# Mutating a nanobody against a MORN repeat protein

The target is a MORN repeat variant from Candidatus Izimaplasma bacterium HR2.

Target sequence: MKLKGIDLIGEYTIKYFDDYLEILDENNNRIYYENSYDYWTKREYDECNNEIYFENSDKYWFRKEFDKNNNQIYFEDSDRFWIKREFDKNNNEIYYENSRGIIIGNRPKEVKQYTVAELEKLLNQKIEIIAES

Starting nanobody, numbered sequentially along its chain: QVQLQESGGGLVQAGGSLRLSCAASERIFYDYFMGWFRQAPGREREFLAQISRGSKYTYYAESVKDRTTISRDNAKNTVYLEMNNLNADDTGIYFCAAGGEWQPYSADGFDYWGQGTQVTVSS

Predicted complex (target, then binder):
Amino acid sequence: MKLKGIDLIGEYTIKYFDDYLEILDENNNRIYYENSYDYWTKREYDECNNEIYFENSDKYWFRKEFDKNNNQIYFEDSDRFWIKREFDKNNNEIYYENSRGIIIGNRPKEVKQYTVAELEKLLNQKIEIIAES
Amino acid sequence: QVQLQESGGGLVQAGGSLRLSCAASERIFYDYFMGWFRQAPGREREFLAQISRGSKYTYYAESVKDRTTISRDNAKNTVYLEMNNLNADDTGIYFCAAGGEWQPYSADGFDYWGQGTQVTVSS
Repeated sequence: MKLKGIDLIGEYTIKYFDDYLEILDENNNRIYYENSYDYWTKREYDECNNEIYFENSDKYWFRKEFDKNNNQIYFEDSDRFWIKREFDKNNNEIYYENSRGIIIGNRPKEVKQYTVAELEKLLNQKIEIIAES
Repeated sequence: QVQLQESGGGLVQAGGSLRLSCAASERIFYDYFMGWFRQAPGREREFLAQISRGSKYTYYAESVKDRTTISRDNAKNTVYLEMNNLNADDTGIYFCAAGGEWQPYSADGFDYWGQGTQVTVSS
């Protein structure tokens, strides 16, 4: 079978329907769709099953990048649009910028680390570290 | 702020035209593709149209594509739906939506929804 939008190597699951087919990877992600009217889509995923690439038969595409916590940190598409994001250690968005000039937030400054003793000396007082509930 | 607000609904005569607007917060307007859906009483929400962030790519439900136009105005952070030659089957609540995941013809890719605006087509 010749597919209009993708060349496959290896083993895949193919599902046939009356008017279209789907192709799934080993993690059951849909990597390809094609119907009988020459429309197709294809998708790629990273090891965490995040969608990192999309393209269709109209030549629309996008790509994404993710950080170690699966936060989307970059988006770009064929419509000349992009988004950049940064997240803190708690997965809160702290910076956003896009190709249309919107900028929200500040990039974090260098974080200095202190022992309790060092911080007590800097503050000139005793402190107690407590857990947040 | 993530808010979508539809306007332009109301009573329309059969054979007339529908012109809806959806105002979006600035970040929503640029971050997401936009779409229009509708829901008739007792029915499921139905996809109508979808437009990409830069307006270059548009998709329409087959049932309405010959009389429907989606467009967006970046200066006003607004997406529009125009539909001509209305009939009684076009009566329903029309919803604006924004999504980060491109899934044409489906509600599943849309994360944010307006409250909807009622359109009633009289005979």

All structures and binding outcomes here are computed predictions, not measurements.

## 1. R27Q+R53N

Where R27Q+R53N is made, predicted affinity is roughly preserved, and the starting design remains the current lead. In that design, Arg27 of CDR1 forms a salt bridge with target Glu93 but lies near the like-charged Arg85, while Arg53 of CDR2 pairs with target Asp77. Neutral amides cannot form these bridges, but the variant's pose is too uncertain to explain why they are tolerated.

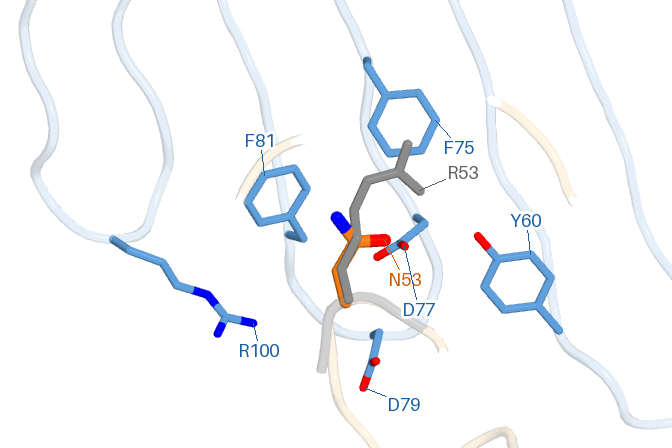
R53N laid onto the earlier pose, with the old side chain gray, the new one orange, and target residues including Phe75, Asp77 and Phe81 blue. Here and below, any dashes link polar atoms that lie close in one sampled model; the description keeps to bonds found in a majority of the models.

## 2. Y30K

Y30K is expected to make the binder inferior to the current lead and is dropped. Tyr30 of CDR1 rests against target Arg100 and Ile102. Lysine cannot be placed reliably, though its positive charge may be unwelcome beside that arginine.

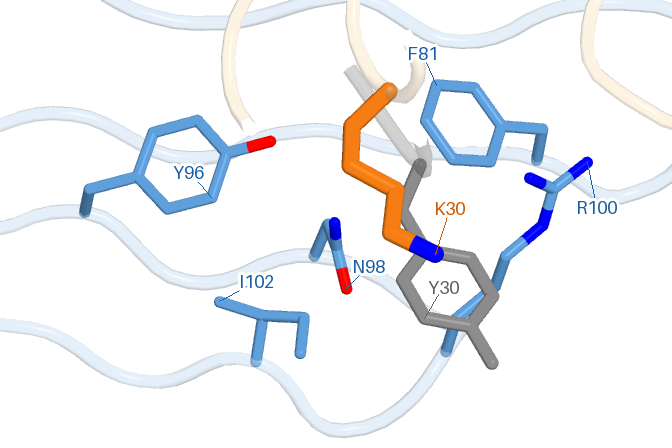
Y30K with target Asn98, Arg100 and Ile102.

## 3. D31F+K56H

The D31F+K56H variant's modelled affinity is lower than the current lead's, so neither mutation stays. Asp31 of CDR1 touches target Ile83 and hydrogen-bonds to Tyr96, whereas Lys56 of CDR2 only grazes target Ser78 and Asp79. Phenylalanine cannot supply that hydrogen bond, but no clear pose emerges, and either mutation could be responsible.

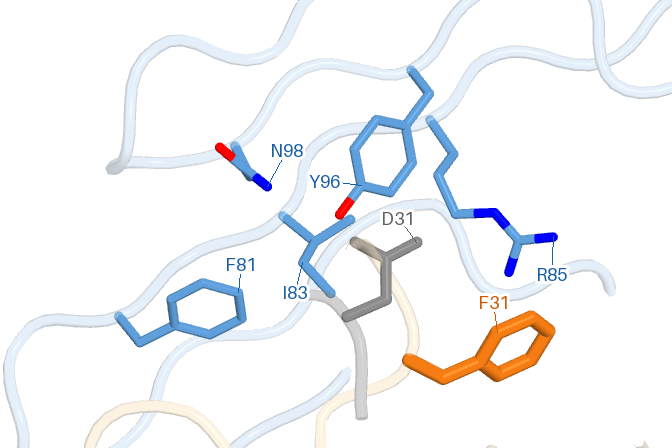
D31F with target Ile83, Arg85 and Tyr96.

## 4. D31S

For D31S, the binding prediction is unfavorable, and the binder keeps Asp31. The new geometry is unresolved. Serine may be too short to reach target Tyr96, and like phenylalanine it lacks a charge to complement the target's nearby Arg85.

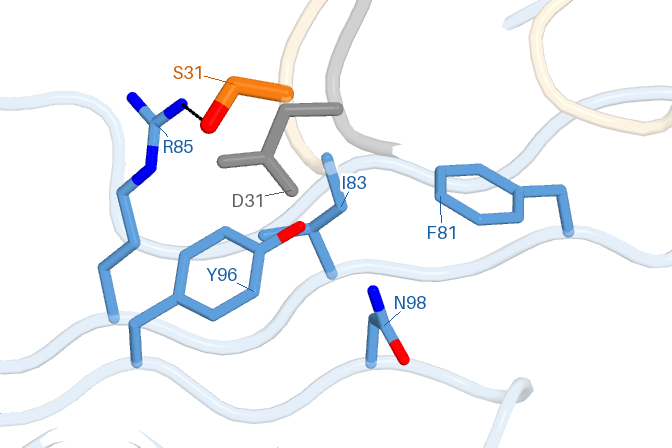
D31S beside target Ile83, Arg85 and Tyr96.

## 5. Y30E+S52D+G100K

With Y30E+S52D+G100K, computed affinity slips, and the current lead stands. Beforehand, binder Tyr30 lies against target Ile102, Ser52 of CDR2 hydrogen-bonds to target Asp79, and Gly100 of CDR3 brushes target Lys64. Aspartate at 52 and lysine at 100 could each face a like charge, though without a dependable pose this remains conjecture.

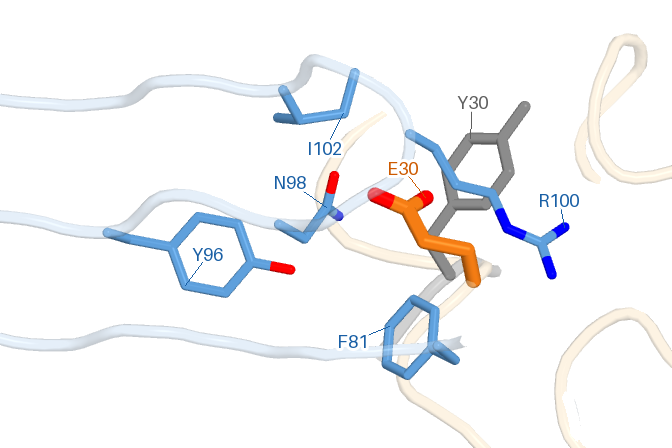
Y30E laid onto the earlier pose, near target Arg100 and Ile102.

## 6. R27A+Y57F

R27A+Y57F is predicted to bind less well than the current lead and is set aside. Tyr57 of CDR2 lies against target Tyr60 and Asp79 and hydrogen-bonds to Ser78. The pair removes both its hydroxyl and the charge that links binder Arg27 to target Glu93. Either loss could matter, and the variant's placement is uncertain.

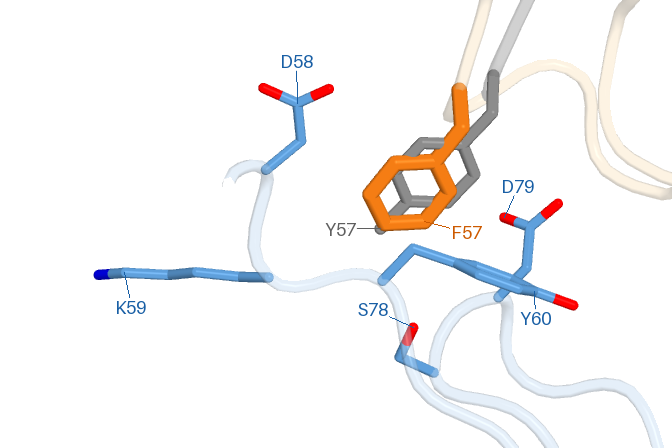
Y57F with target Tyr60, Ser78 and Asp79.

## 7. Q103L

The Q103L variant's predicted affinity about matches the current lead's, and the mutation is not adopted. Gln103 of CDR3 scarcely reaches target Arg43, while leucine settles against target Arg30. Binder Arg53 meanwhile loses its salt bridge to target Asp77, perhaps offsetting the new packing.

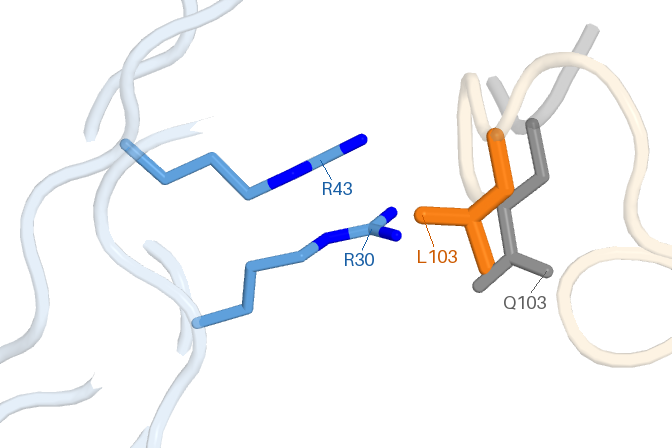
Q103L with target Arg30 and Arg43.

## 8. Y30S+Y59H

For Y30S+Y59H, the computed effect on binding is favorable, and the variant becomes the current lead. Binder Ser30 trades tyrosine's packing for a hydrogen bond to target Asn98. In CDR2, His59 leans on target Tyr39, replacing hydrogen bonds to target Asn56 and Asp58.

Elsewhere, binder Ser52 meets target Tyr60, framework Glu62 meets target Tyr37, and binder Lys56 gains a backbone hydrogen bond with target Asp79. The binder's Arg53 salt bridge disappears, as does a like-charge approach between its Glu101 and target Glu51. The smaller side chains may let the interface resettle, but neither can be credited alone.

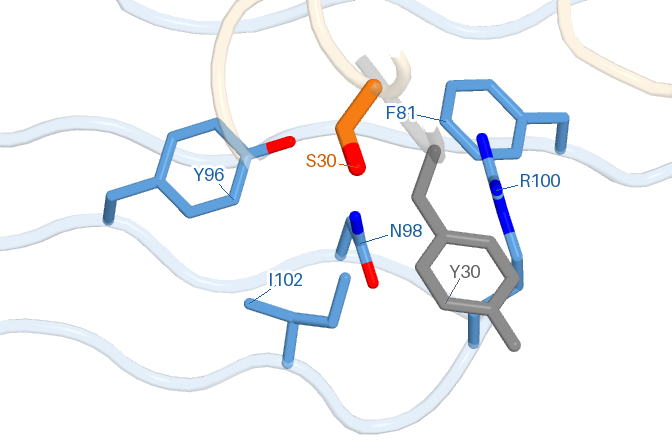
Y30S with target Asn98, Arg100 and Ile102.

## 9. Y57F

Where Y57F is made alone, modelled affinity falls, so the binder retains Tyr57. Phenylalanine keeps the packing against target Tyr60, Ser78 and Asp79 but loses the hydrogen bond to Ser78. This suggests that the hydroxyl matters beside this polar target loop.

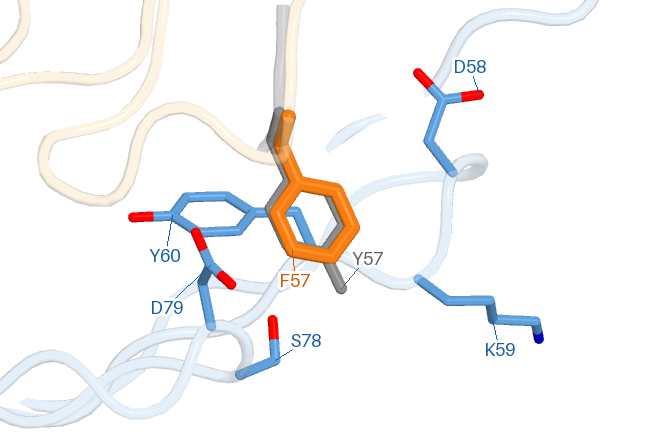
Y57F alongside target Tyr60, Ser78 and Asp79.

## 10. Y57S

Y57S leaves expected binding on par with the current lead and is not carried forward. Serine still touches target Tyr60 and replaces the bond to Ser78 with side-chain and backbone hydrogen bonds to Asp79. Binder Ser30 and Ser52 also gain hydrogen bonds, to target Tyr96 and Asp79 respectively. Polar contacts apparently compensate for the missing ring.

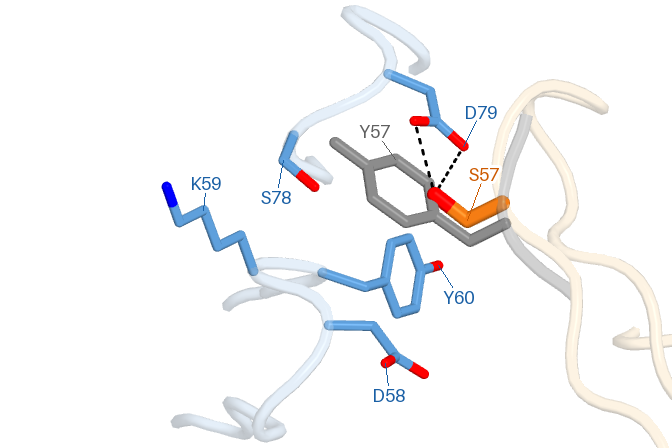
Y57S with target Tyr60, Ser78 and Asp79.

## 11. R53H+K56H+E101Y

The R53H+K56H+E101Y variant's predicted affinity is higher, making it the current lead. Binder His53 preserves arginine's packing against target Phe75 and Phe81 and adds a backbone hydrogen bond with target Arg100. Binder His56 keeps lysine's contacts with target Asp79 and adds a hydrogen bond there, as do binder Ser52 and Ser55.

In CDR3, Glu101 has no stable partner, whereas Tyr101 lies against target Arg43 and Glu51. A neutral ring plausibly suits those mixed charges, although the three contributions cannot be separated.

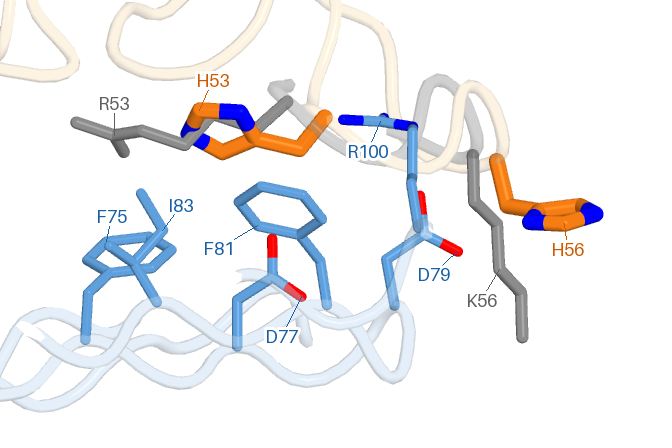
R53H+K56H with target Phe75, Asp79, Phe81 and Arg100.

## 12. H56D+Y57T+W102F

For H56D+Y57T+W102F, the binding prediction is strongly unfavorable, and all three are discarded. Trp102 of CDR3 covers target Phe54 and Tyr60 and hydrogen-bonds to Tyr39, a bond phenylalanine cannot make. Aspartate replaces binder His56 beside the acidic target Asp79, and threonine removes the ring that meets target Tyr60. Each could be costly, but there is no trustworthy pose to distinguish them.

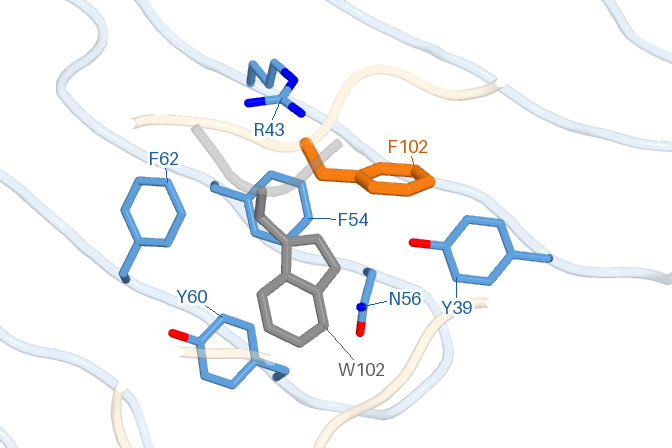
W102F with target Tyr39, Phe54 and Tyr60.

## 13. S30D+D31Q+Y57G

With S30D+D31Q+Y57G, computed affinity drops sharply, leaving the current lead unchanged. Binder Ser30 now makes only glancing contacts, but Asp31 forms a salt bridge with target Arg85 and a hydrogen bond with Tyr96. Glutamine removes that charge, and glycine removes binder Tyr57's packing surface. These losses may contribute, though the variant's arrangement is unresolved.

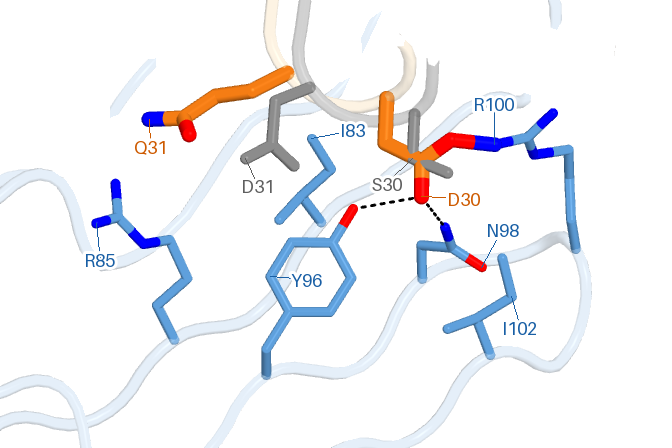
S30D+D31Q with target Arg85, Tyr96 and Asn98.

## 14. G100D

G100D is predicted to make a superior binder, which becomes the current lead. Aspartate keeps glycine's backbone hydrogen bond with target Lys64 and adds a salt bridge to it. The neighboring binder Tyr101 gains a hydrogen bond to target Arg30. Charge complementarity is the likely explanation.

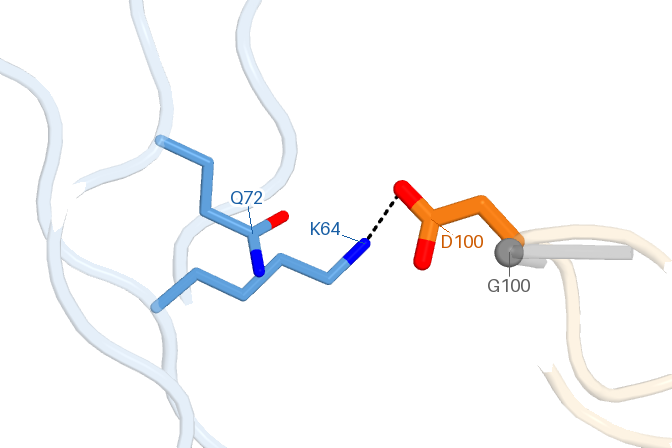
G100D with target Lys64 and Gln72.

## 15. F33G+D100R+Y101Q

The F33G+D100R+Y101Q variant's modelled affinity is far below the current lead's, and it is rejected. Phe33 of CDR1 nestles against target Tyr60, Phe62 and Phe75, while glycine makes no lasting contact. Arginine at binder position 100 forfeits both bonds to target Lys64. Binder Gln101 only skims target Glu51, losing tyrosine's hydrogen bonds to target Arg30 and Arg43. Aromatic and polar losses probably combine.

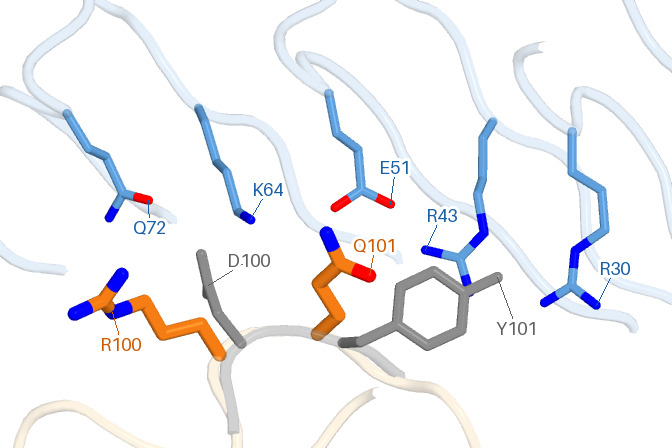
D100R+Y101Q with target Arg30, Arg43, Glu51 and Lys64.

## 16. R27H

For R27H, the predicted effect on binding is strongly unfavorable, and the binder keeps Arg27. Arginine pairs with target Glu93 and stretches along Tyr96 and Ile104, whereas the shorter, mostly neutral histidine hardly reaches Glu93 or Tyr96. Binder Asp100 also loses its salt bridge to target Lys64. These losses seem to outweigh any relief of repulsion from target Arg85.

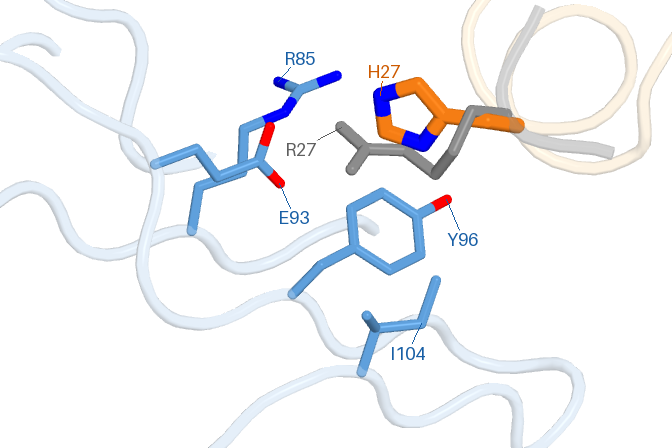
R27H with target Arg85, Glu93, Tyr96 and Ile104.

## What this target wants from a binder

The best design carries Y30S+R53H+K56H+Y59H+G100D+E101Y. It is predicted to bind far better than the starting nanobody, with moderate confidence in its modelled interface.

Final sequence: QVQLQESGGGLVQAGGSLRLSCAASERIFSDYFMGWFRQAPGREREFLAQISHGSHYTHYAESVKDRTTISRDNAKNTVYLEMNNLNADDTGIYFCAAGDYWQPYSADGFDYWGQGTQVTVSS

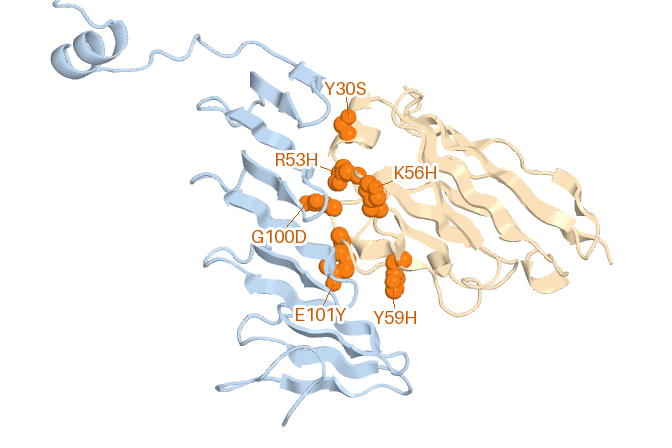
The final complex, with the target pale blue, the binder pale orange, and side chains that differ from the start as orange spheres.

The predictions favor aromatic side chains against the target's aromatic strands. Binder Phe33 and Trp102 share target Tyr60 and Phe62, binder His53 meets target Phe75 and Phe81, and binder His59 meets target Tyr39. Support for these rings comes from contacts and combined mutations only.

Around them, the predictions favor complementary charges: binder Arg27 with target Glu93, binder Asp31 with target Arg85, and binder Asp100 with target Lys64. Polar rings suit binder position 56, beside target Asp79, and position 101, beside target Arg30 and Arg43. At binder position 57, tyrosine or serine is preferred to phenylalanine, although tyrosine's hydrogen bond is absent from the final model.

The models disfavor lysine at binder position 30, serine at 31 and histidine at 27, though glutamine at 27 is tolerated alongside R53N in the starting design. They also argue against combinations that strip away aromatic packing or place like charges opposite target Asp79 and Lys64.